# Tuning a helical minibinder against a thioesterase domain

The binder covers a target surface of strands and loops edged by a short helix, where exposed prolines and histidines lie among acidic side chains. The target is a thioesterase domain-containing protein from Ectothiorhodospiraceae, and the binder is a 70-residue, two-helix design. All structures and binding outcomes here are predictions, with no measurements behind them.

Target: MTVSDQENARQALQSDLHTLIPLSGYMEIRISALGPAHIELEAPLGPNHNHAGTGFAGAIYSVAVLAGWALLRHATRQAGVDAELVIADAQMHYQRPVTGDIVAHTAITPEQLAELTHRLGSGRRVRLPLVIQVGDPEDPDATLQGRYFARP

Starting binder: SERRRRRRRYLRYYARQYLEGAAELLARVAERARETGSGDPEEIAELLRLNASVLKEYLEEFEEAEEEEQ

Each round applies swaps to the baseline, the best design so far, and compares the two.

## Round 1

All told, the variant with R to K at position 9, A to L at 22, N to K at 51 and E to D at 61 is predicted to bind much more weakly. K9 keeps the salt bridge to target D136, and K51 gains a hydrogen bond. However, binder Y58 loses its hold on target P36 and its hydrogen bond to H38, which may outweigh that gain.

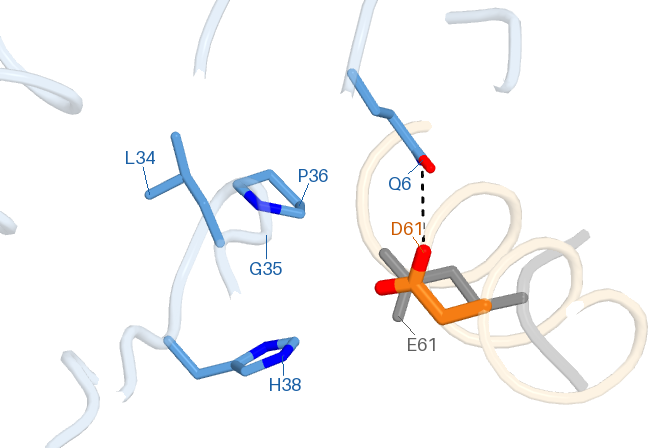
E to D at position 61 near target Q6 and G35, with the old side chain gray, the new one orange and target residues blue. Here and below, any dashes link polar atoms that lie close in one sampled model; only those that persist from model to model count as bonds in the text.

## Round 2

Next come R to Y at position 6 and L to R at 25, and predicted binding is far weaker than the baseline's. Y6 trades salt bridges with target E40 and E42 for packing on G135 and D136. R25 only grazes target P110, a nonpolar ring that probably suits leucine better.

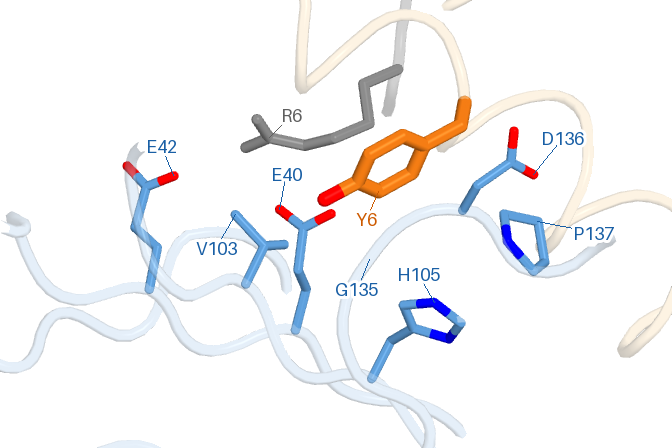
R to Y at position 6, with target E40, E42, V103 and D136.

## Round 3

The binder with L to M at position 11 and Y to M at 14 should bind less avidly. Position 11 remains marginal. M14 preserves the packing on target H38, H105, T106 and A107 but lacks tyrosine's hydrogen bond to H105, so filling the space may not be enough.

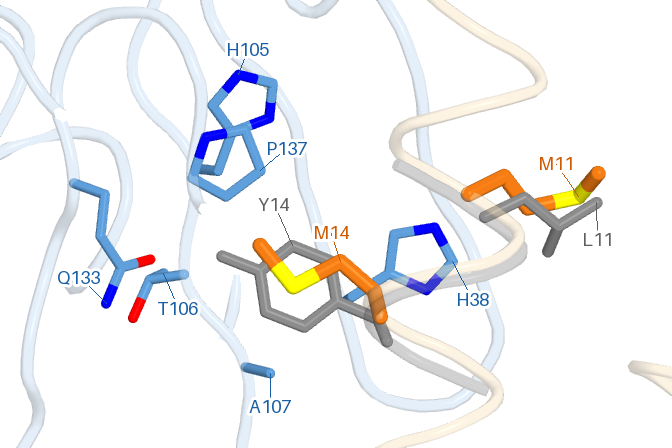
Methionine swaps at positions 11 and 14, with target H38 and H105.

## Round 4

Together, L to F at position 25, L to G at 47, E to R at 60 and E to Y at 61 produce no net change in predicted binding. F25 spreads across target P110, E111 and A114, and Y61 hydrogen-bonds to target Q6. Binder A22 and E64 lose their packing, perhaps cancelling the benefit.

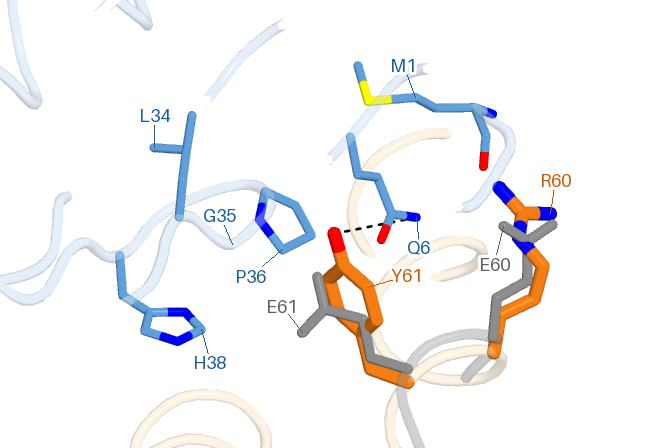
E to R at position 60 and E to Y at 61, with target M1, Q6 and P36.

## Round 5

Swapping R to Y at position 9 and Y to P at 58 is expected to leave the binder far less able to bind. The complex cannot be placed reliably, so its contacts are unknown. Proline removes the ring that lay on target P36, A37 and H38, and may also distort the binder's second helix.

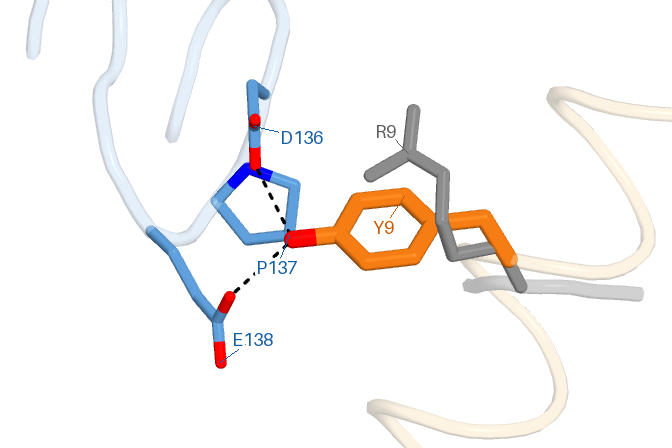
R to Y at position 9, with target D136, P137 and E138.

## Round 6

When Y to G at position 13 and Y to F at 58 are introduced, predicted binding is greatly weakened. Glycine leaves target P137 and E138 uncovered. F58 still meets target H38 but cannot hydrogen-bond to it, and slips off P36 and A37. Either loss could be responsible.

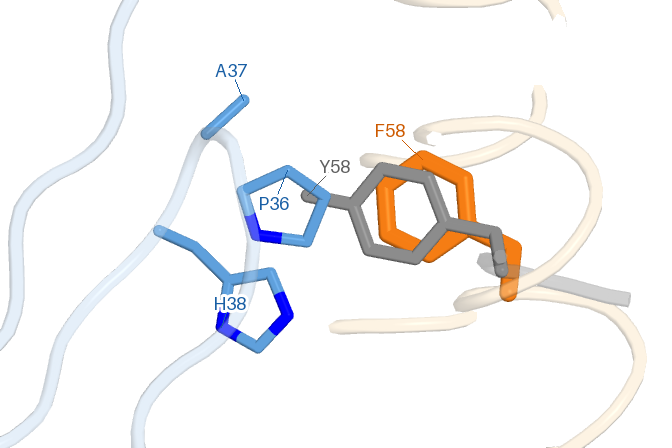
Y to F at position 58, with target P36, A37 and H38.

## Round 7

Overall, the variant with R to K at position 6, R to L at 12, A to S at 33 and E to K at 43 is predicted to bind no differently. None of the new side chains holds a lasting contact. The old salt bridges from position 6 to target E40 and E42 therefore look dispensable, as does packing from 43 on H118.

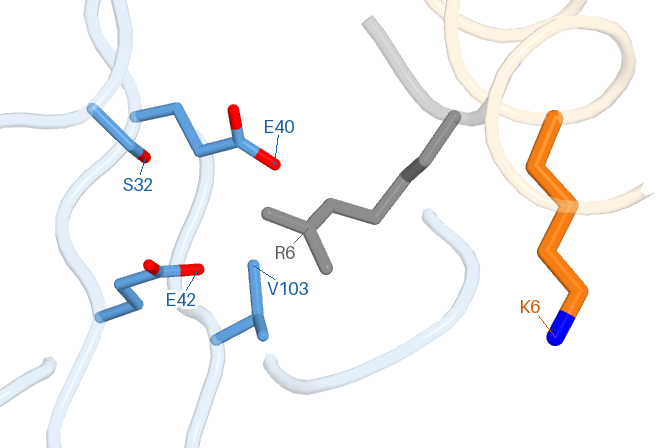
R to K at position 6, with target E40, E42 and V103.

## Round 8

For R to Y at position 6, Y to T at 14, E to Y at 43 and E to S at 61, computed binding is far weaker than the baseline's. Y6 gains a hydrogen bond to target H105, but the short T14 reaches only H38, and binder Y13 leaves target P137 and E138. Losing that aromatic coverage is a plausible cause.

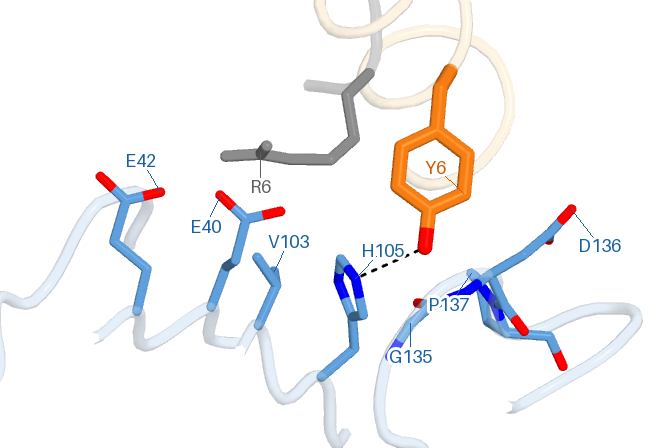
R to Y at position 6, with target H105, G135, D136 and P137.

## Round 9

The binder with R to P at position 9 and E to S at 61 should bind about as avidly as the baseline. The salt bridge to target D136 disappears, while position 61 still only brushes the target. That bridge thus appears optional, and even a helix-straining proline seems tolerated here.

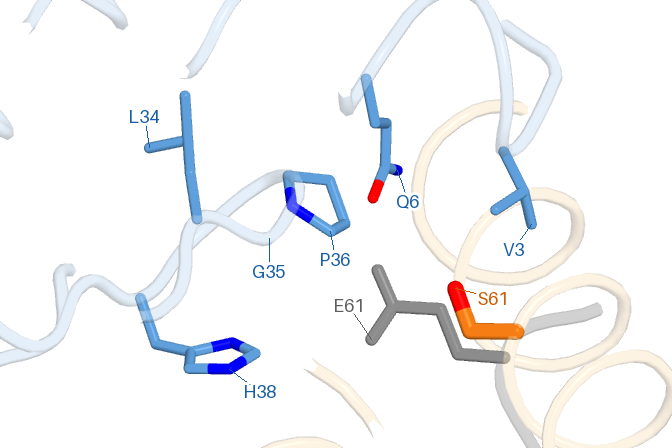
E to S at position 61, with target V3 and Q6.

## Round 10

Introduced into the baseline, L to F at position 50 and N to L at 51 produce a predicted loss in binding. F50 rests on target L113 as leucine did, and L51 adds packing on P110. The contacts do not explain the loss, but extra hydrophobic bulk brings no apparent reward.

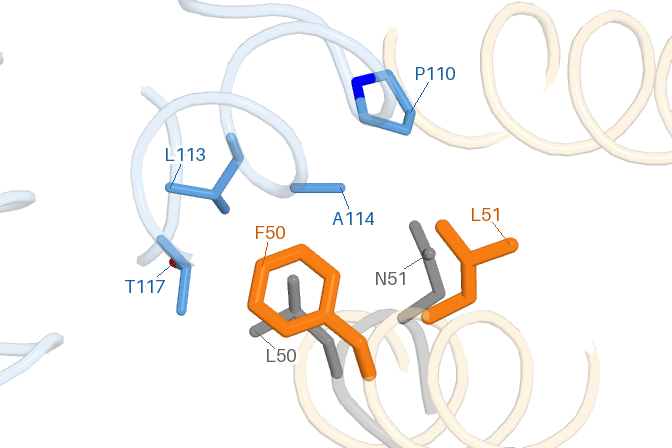
L to F at position 50 and N to L at 51, with target P110 and L113.

## Round 11

Swapping Y to M at position 13 and Y to A at 18 is expected to leave the binder much less able to bind. M13 loses target E138, and A18 no longer reaches A37 or T109. Binder A22, L25 and V54 also come away from target prolines, suggesting that these rings help seat both helices.

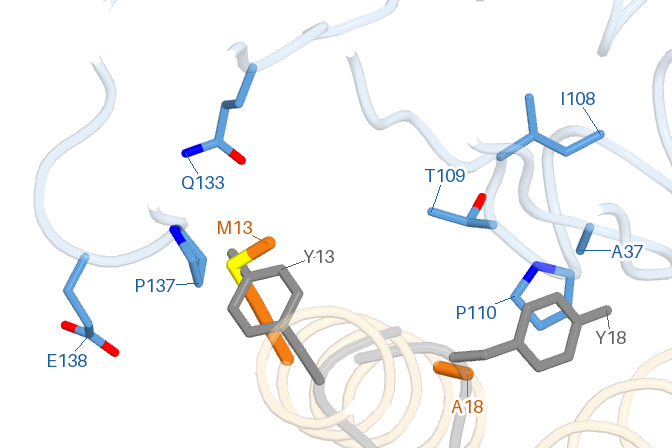
Y to M at position 13 and Y to A at 18, with target A37, T109, P110 and P137.

## Round 12

When R to E at position 6 and E to Q at 61 are introduced, predicted binding improves. E6 has no stable target contact, but binder R3 picks up the salt bridge to target E40. Where glutamate only skimmed the surface, Q61 packs on target Q6 and hydrogen-bonds to the L34 backbone. An amide can donate such a bond, whereas a carboxylate cannot. Neither swap is tested alone, and both enter the baseline.

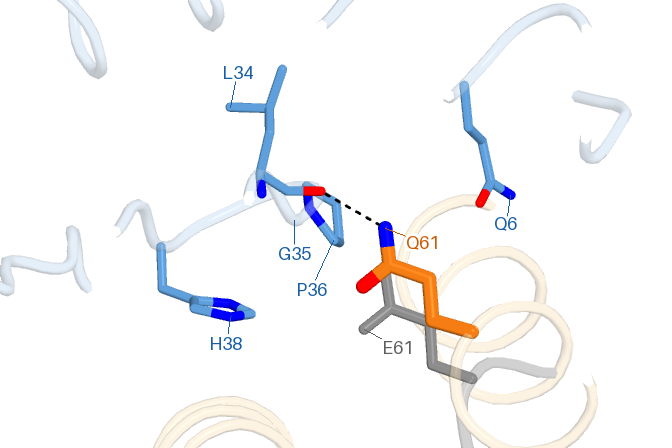
E to Q at position 61, with target Q6 and L34.

## Round 13

All told, the variant with R to E at position 9, Y to W at 18, L to P at 47 and E to D at 64 is predicted to bind much more weakly. W18 keeps tyrosine's partners. E9 forfeits the salt bridges to target D136 and E138 and may be repelled by them, while P47 could kink the second helix.

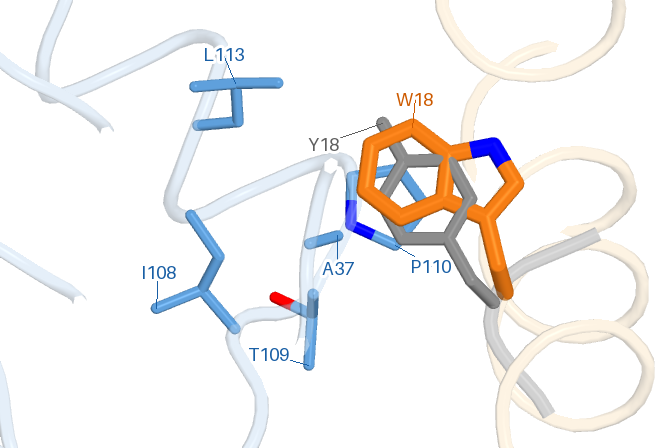
Y to W at position 18, with target A37, T109, P110 and L113.

## Round 14

Here the swaps are Y to W at position 13 and Y to F at 58, and modelled binding is far below the baseline's. W13 still covers target P137 and E138, but F58 loses its footing on P36 and H38. As in round 6, the missing hydroxyl is a suspect, though position 13 changes both times.

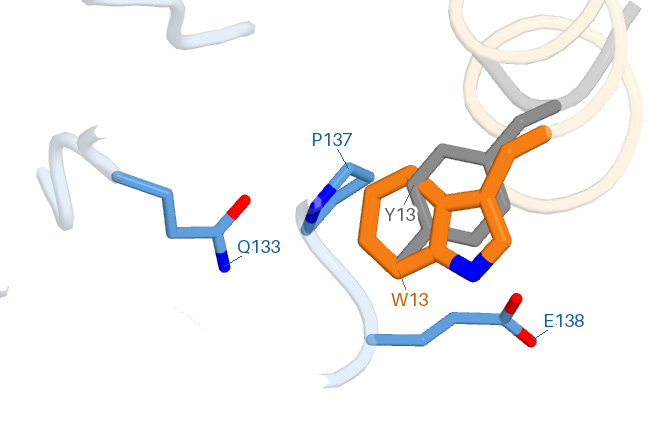
Y to W at position 13, with target P137 and E138.

## Round 15

The binder with Y to W at position 18 and R to K at 28 should bind less avidly. Both keep their partners, including the salt bridge from 28 to target E111. Yet binder Y13 and Y14 lose target P137, and Y14 also loses H105. The larger tryptophan may be nudging the first helix out of place.

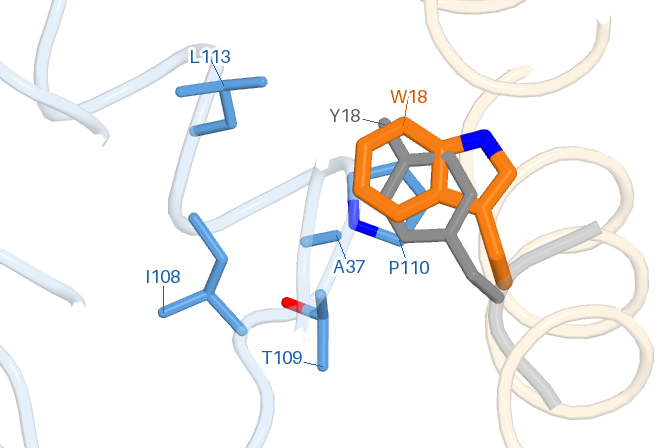
Y to W at position 18, with target A37, P110 and L113.

## Round 16

Combined, Y to F at position 18, E to Y at 43, L to Q at 50 and N to Q at 51 produce a predicted gain in binding. F18 keeps its packing without a hydroxyl, and Y43 settles on target H118. Q50 hydrogen-bonds to target T117 and the L113 backbone, and Q51 to the P110 backbone. Glutamine's reach and polar tip plausibly suit this helix edge, although Q61 loses its backbone bond. The swaps share the credit, and all join the baseline.

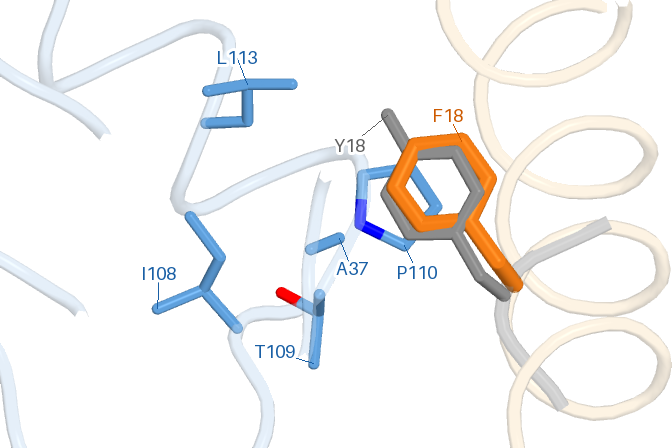
Y to F at position 18, with target A37, T109, P110 and L113.

## Round 17

Swapping R to L at position 9, A to S at 22, L to E at 25 and E to D at 57 is expected to leave the binder far less able to bind. L9 drops the salt bridges to target D136 and E138, and S22 loosens from P110. E25 abandons that proline and sits beside target E111, where like charges probably repel.

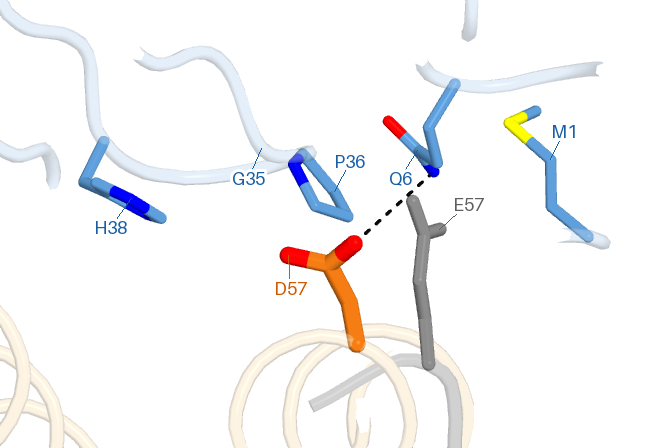
E to D at position 57, with target Q6 and P36.

## Round 18

When Y to V at position 14, L to V at 47, E to D at 57 and Y to F at 58 are introduced, predicted binding falls sharply. V14 and F58 each retain only target H38. Packing on H105, A107, P137 and P36 goes with the tyrosines, as do the hydrogen bonds from position 58, which likely explains the drop.

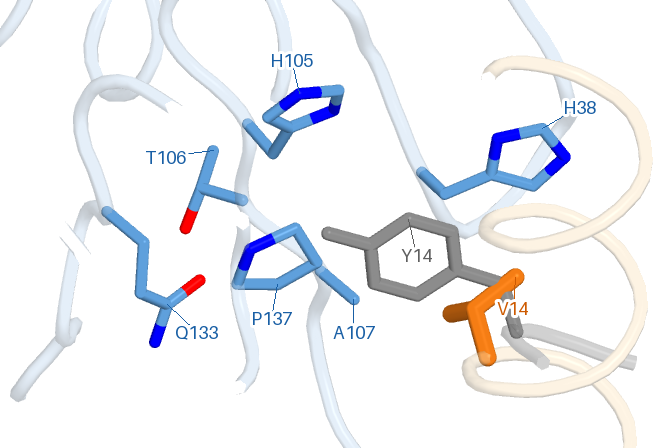
Y to V at position 14, with target H38, H105, A107 and P137.

## Round 19

Overall, the variant with Y to F at position 10 and E to D at 57 is predicted to bind no differently. F10 keeps target H105 and P137, so the hydroxyl seems unnecessary. D57 retains M1 and P36, making it an unlikely sole cause of the losses in rounds 17 and 18.

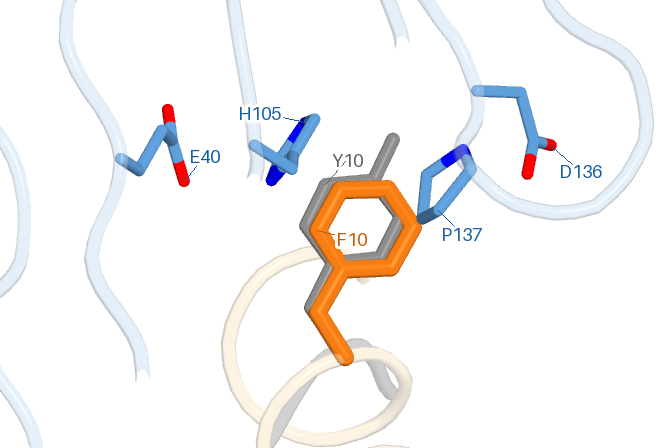
Y to F at position 10, with target H105 and P137.

## What the target wants

The best design comes from round 16 and also carries the swaps of round 12. It has a confidently modelled interface and is predicted to bind far better than the starting binder.

Final binder: SERRRERRRYLRYYARQFLEGAAELLARVAERARETGSGDPEYIAELLRQQASVLKEYLEQFEEAEEEEQ

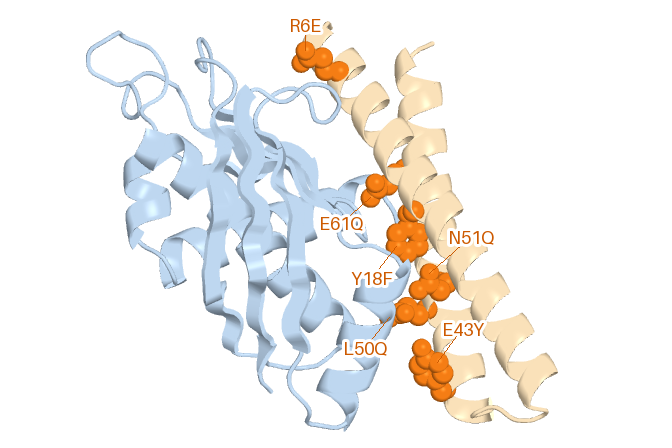
The final complex, with the target pale blue, the binder pale orange and changed side chains as orange spheres.

The predictions favor an aromatic core, though every inference comes from grouped swaps. Binder Y14 covers target H38, H105 and A107, Y13 lies against E138, and Y58 both packs on and hydrogen-bonds to H38. Every variant replacing one of these tyrosines fares worse. Binder positions 10 and 18 accept phenylalanine, while designs with alanine or tryptophan at 18 lose ground.

Around that core, the models favor nonpolar side chains at binder positions 22 and 25 against target P110, glutamines at 50, 51 and 61, and tyrosine at 43 on target H118. Salt bridges from binder positions 6 and 9 appear expendable. The choices to avoid are charge at 25, added hydrophobic bulk at 50 and 51 together, and smaller side chains in the aromatic core.